# Binding a mixed-charge surface on a MarR family regulator

How can an antibody satisfy a surface where acidic, basic and hydrophobic side chains lie close together? Covering a charge strips away its water, and a partner that attracts one residue may repel the next. This was the problem posed by a largely helical site on a MarR family transcriptional regulator from unclassified Candidatus Bathyarchaeota.

Target sequence: MHVIMTYGKDSFDRKLPEDFSLLCMLSNLGVTSRETALSSEEIAERIHLQTDSIARLITKLIDKGLVASIEVENIEKFYVTLDGVRRVLTLYS

Starting antibody Fv: VH: EVQLVESGGVVVQPGGSLRLSCAASGFTFSKSGMSWVRQAPGKGLEWVSLIRARFGFTYYADSVKGRFTISRDNSKNSLYLQMSSLRAEDTALYYCASDYYDDESPYKDLLQVWGKGTTVTVSS VL: DIQMTQSPSSLSASVGDRVTITCQASQVIYIELNWYQQKPGKAPKLLIYDASKLQTGVPSRFSGSGSGTDFTFTISSLQPEDIATYYCQQYLSDVWTFGPGTKVDIK

This is the structural model for those sequences.
């Protein structure tokens, strides 16, 4: 379906790419600092996605600089970066 | 110094196979995503394949999918491209490229370091 | 796959001229777009990433703008060393694509 051709509004339809959807969900949950970072398992549980899917999407977001990882007590945790927060705001505007 | 050196380009017959290598030095190879990009004589750039640092996810252009396999050996700081079922249109200069900038850079969907390329000629 | 087009395919301009190159994506790619310069006989060099961010060490006469499907690359004052082919490249999808390139020459 070519939705863009029928609307004068932005080209952003309701179906974001999966990695951007995850980015928005993490930002909305406040996962935006080292102190609020979540592990892959915690993310999967909060948003009801499989851990394998989280790994793929997080990898894309990390490689775009929109999510960062840290290690807390030998557990890798993730949070949305400042650039990630800016990107989420751009997606809503 | 940060460097990528491609090798293995030769003249090969259609239907043949060939493996390209890329030796990396001067940076943390295991943390960097790696790509192959090719350029046919007198033509533009064509991205061929990517292998990401995390989990080694691989991706291919449709034109090479099923015929080419990208791989890496982090212990040897080496990237490979195994090519099979070669066609005349695979004739190109093949570049190795990396997303590396420095150890602290968060941006990885960039091709920041490039080799000089190795030439593959598929000729009957 | 996301197709990328560029306009013009080639241009000639005088030293000091403002040069503008456009790039269009076949679908929305947000700001997931890079610009590369390739001088004759050399490997490509990254100039602009995320549509508008200048890579370290790149002269400020180079700039990029746009989002969605329409992107612009500008050289504010063309210099002799800017003779090159310029490529846009999208990285929104798992299959990356380059535009066909724009060749820039000096008159």
């Amino acid at each position: 379906m070519h939705v863009i051709m029928t609307y004068g509004k932005d080209s952003f339809d309701r179906k974001l790419p999966e990695d951007f959807s995850l980015l928005c969900m993490l930002s909305n949950l406040g996962v935006t600092s080292r102190e609020t970072a979540l592990s892959s398992e915690e993310i999967a549980e909060r948003i009801h996605l499989q851990t394998d899917s989280i790994a793929r999407l997080i990898t894309k977001l990390i490689d775009k600089g929109l999510v960062a990882s840290i290690e807390v007590e030998n557990i890798e945790k993730f949070y949305v970066t400042l650039d990630g927060v800016r990107r989420v705001l751009t997606l809503y505007s | 110094e940060v460097q990528l050196v491609e090798s293995g380009g030769v003249v090969v017959q259609p239907g043949g196979s060939l493996r390209l290598s890329c030796a990396a030095s001067g940076f943390t190879f295991s943390k960097s995503g790696m790509s192959w990009v090719r350029q046919a004589p007198g033509k533009g750039l064509e991205w061929v394949s990517l292998i990401r640092a995390r989990f080694g996810f691989t991706y291919y252009a449709d034109s090479v999918k099923g015929r080419f396999t990208i791989s890496r050996d982090n212990s040897k700081n080496s990237l490979y491209l195994q090519m099979s079922s070669l066609r005349a249109e695979d004739t190109a200069l093949y570049y190795c490229a990396s997303d590396y900038y420095d150890d602290e850079s968060p941006y990885k969907d960039l091709l920041q370091v490039w080799g000089k390329g190795t030439t593959v000629t598929v000729s009957s | 796959d996301i197709q990328m087009t560029q306009s013009p395919s080639s241009l000639s301009a005088s030293v000091g001229d403002r040069v503008t190159i456009t790039c269009q994506a076949s679908q929305v790619i947000y700001i997931e777009l890079n610009w590369y310069q390739q001088k004759p006989g050399k490997a490509p060099k990254l100039l602009i990433y995320d549509a508008s961010k200048l890579q370290t060490g790149v002269p400020s006469r180079f700039s990029g703008s746009g989002s969605g499907t329409d992107f612009t690359f500008t050289i504010s004052s063309l210099q002799p060393e800017d003779i090159a082919t310029y490529y846009c490249q999208q990285y929104l999808s798992d299959v990356w694509t380059f535009g066909p390139g724009t060749k820039v020459d000096i008159k």

Every structure and outcome here came from computation, and none from experiment. Numbering runs sequentially along each chain. Binder residues are marked heavy or light, and all others belong to the target. Each mutant was compared with the parent, the best design up to that point.

## 1. Heavy 54, 57 and 108, light 50

The first mutant changed heavy arginine 54 to aspartate, heavy phenylalanine 57 to asparagine, heavy lysine 108 to tyrosine and light aspartate 50 to glutamate. Predicted target engagement was greatly reduced, and the parent stayed. In the parent's CDR-H2, heavy Arg54 formed a salt bridge with target Glu76, while heavy Phe57 covered Ala55, Arg56 and Thr59. An acid facing Glu76 might have been repelled, but no reliable pose emerged to check this.

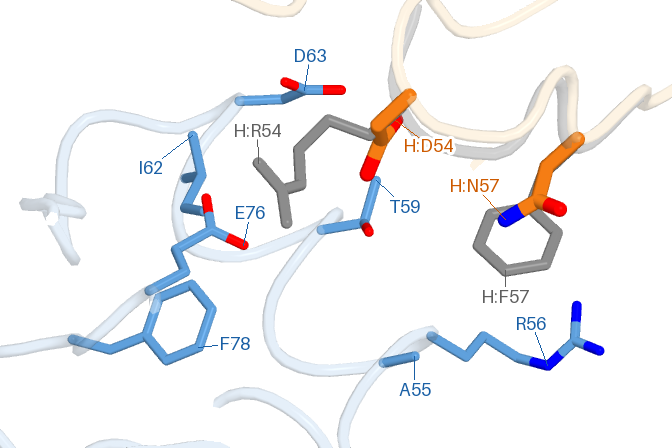
Heavy arginine 54 to aspartate and phenylalanine 57 to asparagine on the parent's pose, with old side chains gray, new ones orange, and target residues including Thr59 and Glu76 blue. The close-ups each come from a single predicted structure, whose polar contacts are dashed; the text goes by what most predictions agree on, which may be fewer bonds.

## 2. Heavy 54, 59 and 109, light 32

When heavy arginine 54 to lysine, heavy tyrosine 59 to phenylalanine, heavy aspartate 109 to histidine and light glutamate 32 to glycine went in, predicted affinity fell steeply. The mutant could not be placed with confidence and was dropped. Lysine preserved the charge at heavy 54, but glycine removed the acid that had paired with target Arg87, one possible cause among several.

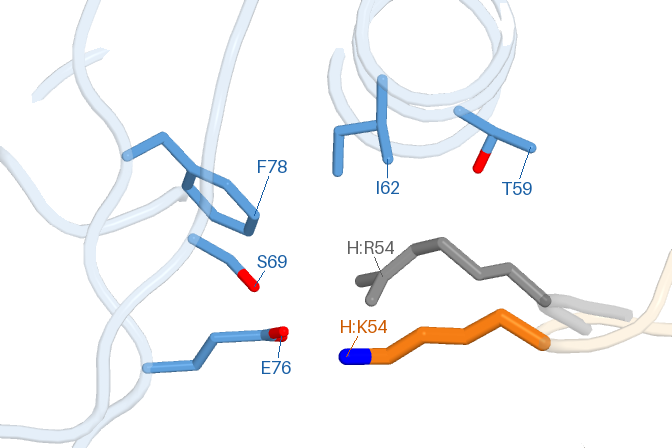
Heavy arginine 54 to lysine, overlaid on the parent's pose near target Thr59, Ile62 and Glu76.

## 3. Heavy 54, light 50

For this binder, heavy arginine 54 to threonine with light aspartate 50 to glutamate hindered modelled binding, so neither was kept. The short, neutral threonine lost the bridge to target Glu76 and only grazed Thr59 and Ile62. Light Glu50 gained a salt bridge to Arg87, apparently too little compensation.

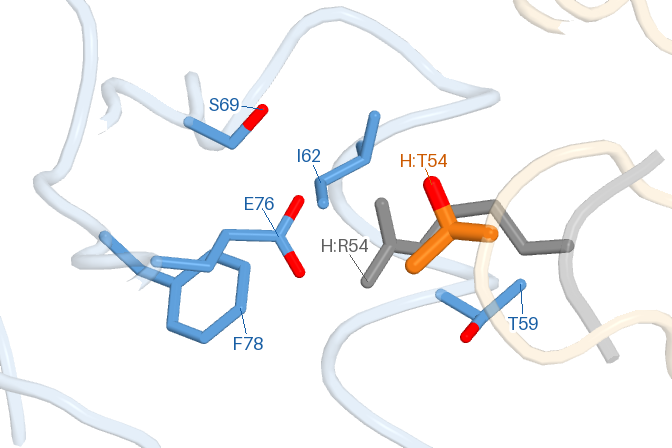
Heavy arginine 54 to threonine beside target Thr59, Ile62 and Glu76.

## 4. Heavy 54 and 107, light 30 and 94

The computed outcome of heavy arginine 54 to lysine, heavy tyrosine 107 to leucine, light tyrosine 30 to tryptophan and light aspartate 94 to tyrosine was a much less stable complex. The parent remained. Its light Tyr30 lay against target Pro17, Phe20 and Leu91, and its light Asp94 paired with Lys60. Added bulk or lost charge could have mattered, but the mutant's pose was unresolved.

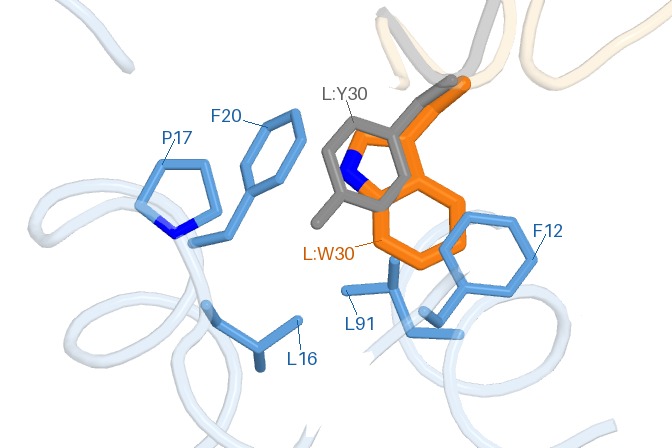
Light tyrosine 30 to tryptophan, overlaid on the parent's pose near target Pro17, Phe20 and Leu91.

## 5. Heavy 52, 57 and 107, light 91

The model suggested that heavy arginine 52 to glycine, heavy phenylalanine 57 to tryptophan, heavy tyrosine 107 to phenylalanine and light tyrosine 91 to phenylalanine severely hindered recognition. All were discarded. Heavy Arg52 had rested on target Thr59 and Lys60 while bridging to Asp63. Glycine could supply neither reach nor charge, though without a trustworthy pose its share of the loss was uncertain.

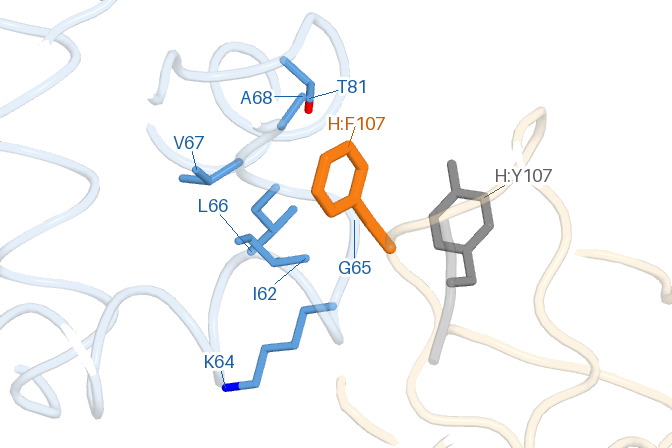
Heavy tyrosine 107 to phenylalanine, overlaid on the parent's pose near target Ile62, Lys64 and Gly65.

## 6. Heavy 103 and 109

With heavy aspartate 103 to proline and heavy aspartate 109 to alanine, predicted engagement improved, and this mutant became the parent. In CDR-H3, heavy Asp109 had made a backbone hydrogen bond with target Asp63, holding like charges close together. Alanine kept the bond and the packing, plausibly relieving the repulsion.

Heavy 103 had no lasting contact before or after, though proline might have stiffened the loop. Elsewhere, heavy Arg54 reached Phe78, light Glu32 gained a bridge to Lys64, and another acid, heavy Asp99, came near Asp63.

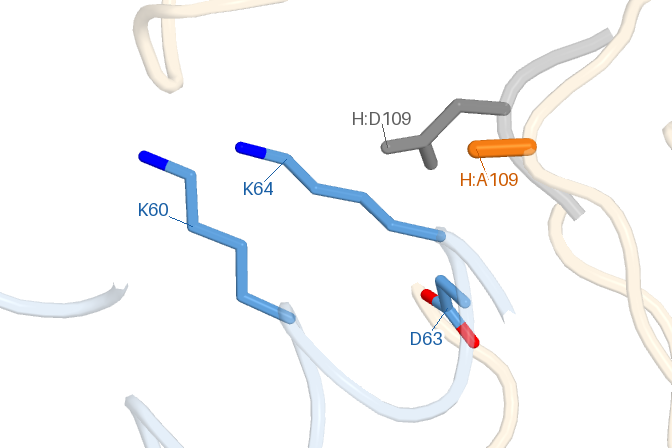
Heavy aspartate 109 to alanine beside target Lys60, Asp63 and Lys64.

## 7. Light 28 and 31

When light valine 28 to aspartate and light isoleucine 31 to glutamine entered CDR-L1, predicted affinity roughly held, and the parent stayed. The aspartate only brushed target Arg14, and the glutamine loosened the packing on Arg87. Other contacts may have balanced out: light Tyr30 gained Leu16, for example, while heavy Arg54 lost Phe78.

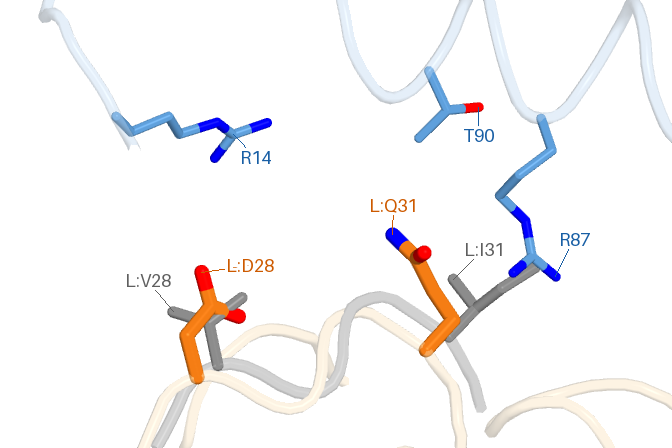
Light valine 28 to aspartate and isoleucine 31 to glutamine with target Arg14, Arg87 and Thr90.

## 8. Heavy 52, light 31, 32 and 92

For this binder, heavy arginine 52 to asparagine, light isoleucine 31 to tryptophan, light glutamate 32 to glutamine and light leucine 92 to tryptophan badly hindered predicted binding and were rejected. Neutral amides replaced the charged partners of target Asp63, Lys64 and Arg87, and the tryptophans may have crowded the interface. No dependable pose was available to separate these explanations.

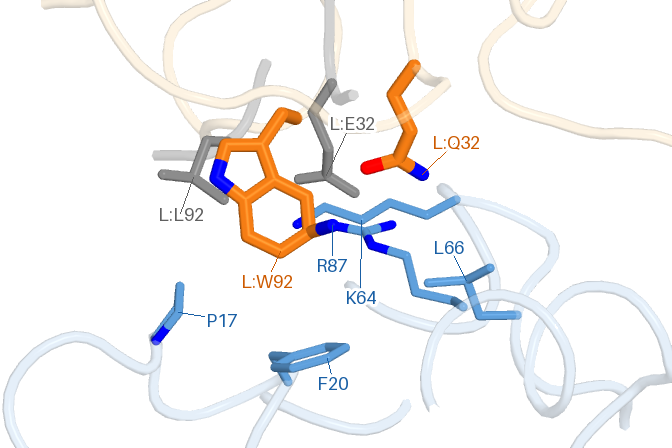
Light leucine 92 to tryptophan and glutamate 32 to glutamine near target Phe20, Lys64 and Arg87.

## 9. Heavy 107, light 92

The modelled outcome of heavy tyrosine 107 to phenylalanine and light leucine 92 to glycine was strong destabilization, leaving the parent in place. Heavy Phe107 settled against target Lys64, but light Gly92 lost the packing on Phe20 and the backbone hydrogen bond to Lys60. Glycine's flexibility may have let CDR-L3 slip out of bonding position.

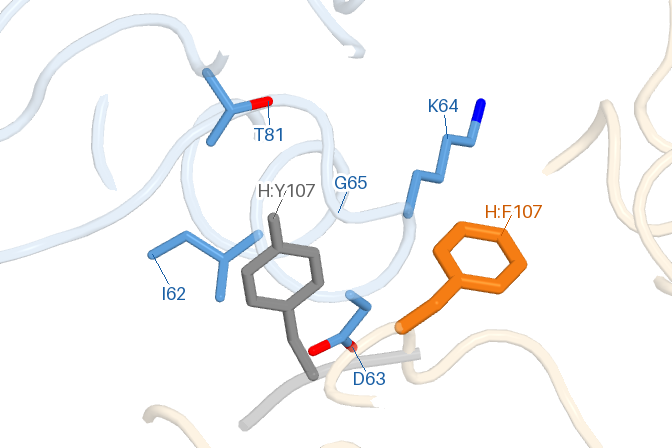
Heavy tyrosine 107 to phenylalanine beside target Ile62, Lys64 and Gly65.

## 10. Heavy 52 and 59

The model suggested that heavy arginine 52 to leucine with heavy tyrosine 59 to glycine greatly impaired recognition, and the parent stood. Leucine still touched target Thr59 but gave up Lys60 and the bridge to Asp63, while glycine erased a faint contact with Arg56. The disturbance seemed to spread, since heavy Arg54 lost its packing on Ile62 and Phe78, and light Leu92 its bond to Lys60.

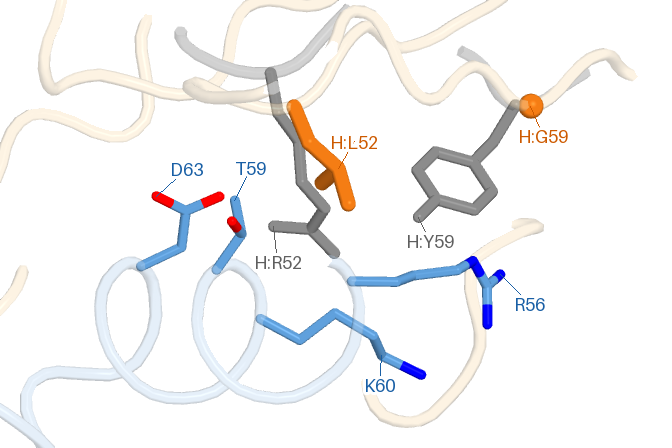
Heavy arginine 52 to leucine and tyrosine 59 to glycine with target Arg56, Thr59, Lys60 and Asp63.

## 11. Light 30 and 92

The effect of light tyrosine 30 to aspartate and light leucine 92 to isoleucine was reduced predicted engagement, so both were dropped. Light Asp30 traded the hydrophobic patch of target Pro17, Phe20 and Leu91 for a bridge to Arg87. Light Ile92 met Pro17 instead of Phe20 and lost the backbone bond to Lys60. The new charge pair apparently could not repay these losses.

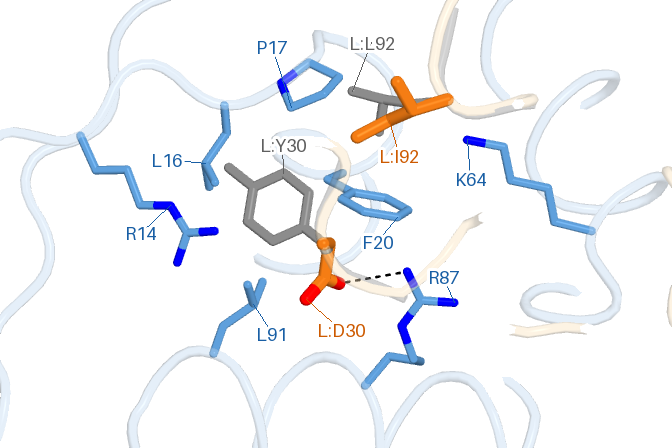
Light tyrosine 30 to aspartate and leucine 92 to isoleucine near target Pro17, Phe20 and Arg87.

## 12. Heavy 57 and 109, light 91 and 94

When heavy phenylalanine 57 to aspartate, heavy alanine 109 to glutamine, light tyrosine 91 to phenylalanine and light aspartate 94 to alanine went in, computed affinity plunged. The parent was retained. The mutant lacked both the ring that had covered target Ala55, Arg56 and Thr59 and the acid that had paired with Lys60. Either loss could have contributed, but its placement was too uncertain to tell.

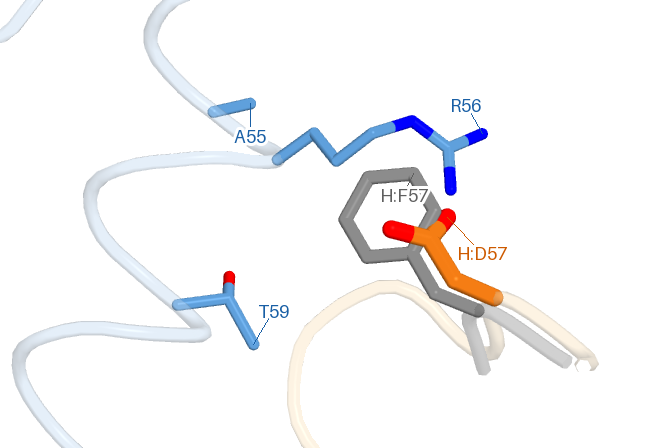
Heavy phenylalanine 57 to aspartate, overlaid on the parent's pose near target Ala55, Arg56 and Thr59.

## 13. Heavy 52 and 107, light 30 and 91

For this binder, heavy arginine 52 to tyrosine, heavy tyrosine 107 to leucine, light tyrosine 30 to methionine and light tyrosine 91 to aspartate greatly hindered modelled binding. None was kept. Heavy Tyr52 touched target Thr59, Lys60 and Asp63 without a salt bridge, suggesting that filling the space was insufficient. Heavy Leu107 made no stable contact, light Met30 retained only Phe20, and light Asp91 exchanged packing on Lys64 for a backbone hydrogen bond.

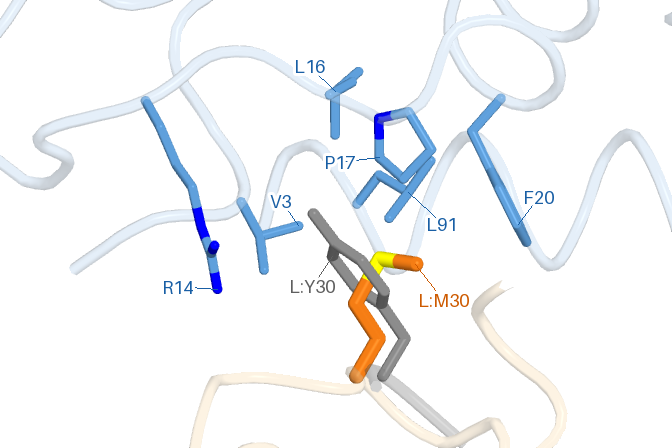
Light tyrosine 30 to methionine beside target Pro17, Phe20 and Leu91.

## 14. Heavy 107, light 32

The predicted outcome of heavy tyrosine 107 to proline and light glutamate 32 to aspartate was a more stable complex, which made this mutant the parent. Light Asp32 gave up packing on target Phe20 and Lys64 yet still bridged Lys64 and Arg87, and light Leu92 added a backbone bond to Lys64. Heavy Pro107, like the tyrosine, only skimmed the target. A shorter acid and a stiffer loop may have had less freedom to lose on binding, but neither edit was tested alone.

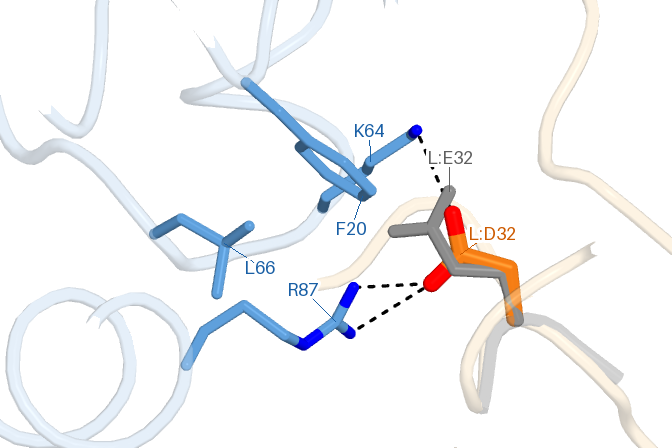
Light glutamate 32 to aspartate with target Phe20, Lys64 and Arg87.

## 15. Heavy 102, light 92

The model suggested that heavy aspartate 102 to glutamate with light leucine 92 to valine scarcely affected recognition, so the parent stayed. Neither acid at heavy 102 engaged the target steadily. Light Val92 lost the packing on Phe20 but kept the backbone bonds to Lys60 and Lys64, implying that this position's backbone mattered more than its reach.

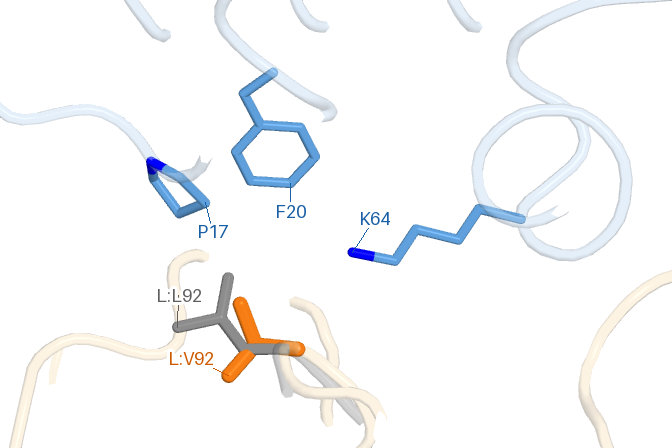
Light leucine 92 to valine beside target Pro17, Phe20 and Lys64.

## 16. Heavy 99, 110 and 112, light 92

With heavy aspartate 99 to asparagine, heavy leucine 110 to valine, heavy glutamine 112 to asparagine and light leucine 92 to valine, predicted engagement improved, giving a new parent. Heavy Asn99 removed a negative charge near target Asp63, against which heavy Pro107 now rested. Heavy 110 and 112 remained without steady contacts. Light Val92 bonded only to Lys60, and light Lys53 lost a bridge to Asp83. Reduced repulsion was a plausible explanation, although indirect effects of the other edits could not be excluded.

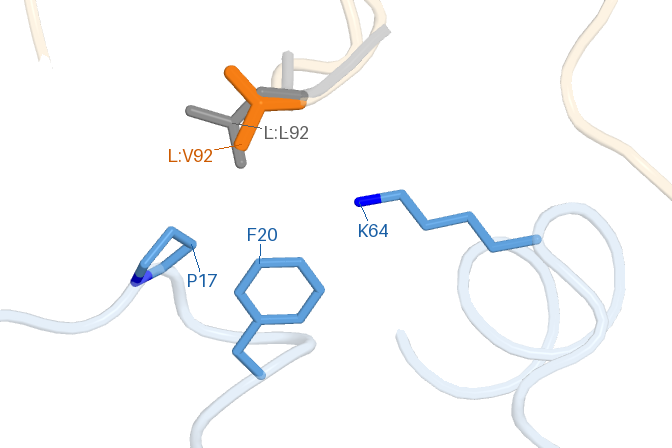
Light leucine 92 to valine in this mutant, with target Pro17, Phe20 and Lys64.

## 17. Light 30 and 94

When light tyrosine 30 to methionine and light aspartate 94 to glutamine went in, predicted affinity fell, and the parent was kept. Methionine held target Pro17 and Phe20 but lost Leu16 and Leu91. Glutamine still touched Lys60 without pairing with its charge. A new bridge from light Asp50 to Arg87 and packing of light Val92 on Pro17 apparently did not compensate.

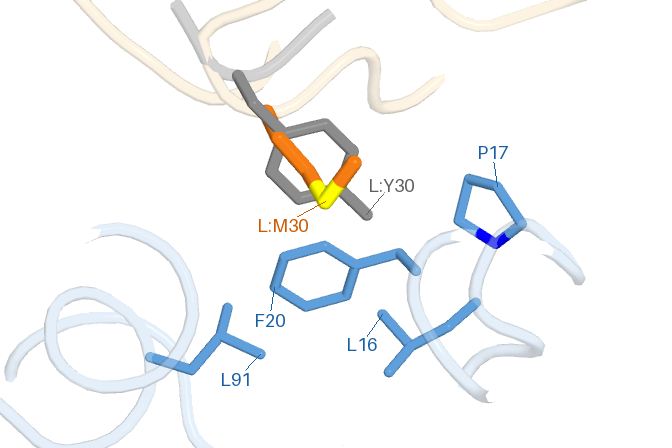
Light tyrosine 30 to methionine near target Leu16, Pro17, Phe20 and Leu91.

## What the predictions favored

The best design overall was mutant 16: VH: EVQLVESGGVVVQPGGSLRLSCAASGFTFSKSGMSWVRQAPGKGLEWVSLIRARFGFTYYADSVKGRFTISRDNSKNSLYLQMSSLRAEDTALYYCASNYYDPESPPKAVLNVWGKGTTVTVSS VL: DIQMTQSPSSLSASVGDRVTITCQASQVIYIDLNWYQQKPGKAPKLLIYDASKLQTGVPSRFSGSGSGTDFTFTISSLQPEDIATYYCQQYVSDVWTFGPGTKVDIK

It carried heavy Asn99, Pro103, Pro107, Ala109, Val110 and Asn112, with light Asp32 and Val92. Its predicted binding was far better than that of the starting design, and its interface was modelled with confidence.

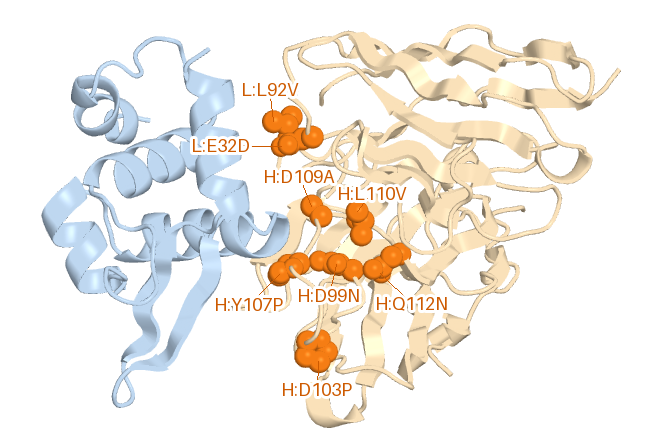
The whole final complex, with the target pale blue, the binder pale orange and side chains that differ from the start as orange spheres.

On the heavy chain, the predictions favored arginines at 52 and 54, which lay along the target's helix and paired with Asp63 and Glu76. Phenylalanines at heavy 55 and 57 supplied nearby packing, though the first was never varied and the second only alongside other edits. Near Asp63, the preferred CDR-H3 had neutral residues at heavy 99 and 109 and proline at heavy 107.

On the light chain, they favored tyrosine at 30 across the hydrophobic patch, an acid at 32 between target Lys64 and Arg87, and another acid at light 94 for Lys60. Light 92 accepted leucine or valine, both of which preserved the backbone bond to Lys60.

Because edits always came in groups, these preferences remained inferences. The predictions argued against placing acids beside target Asp63, putting glycine at contact positions, and giving up established salt bridges or aromatic packing for an extra bridge to Arg87.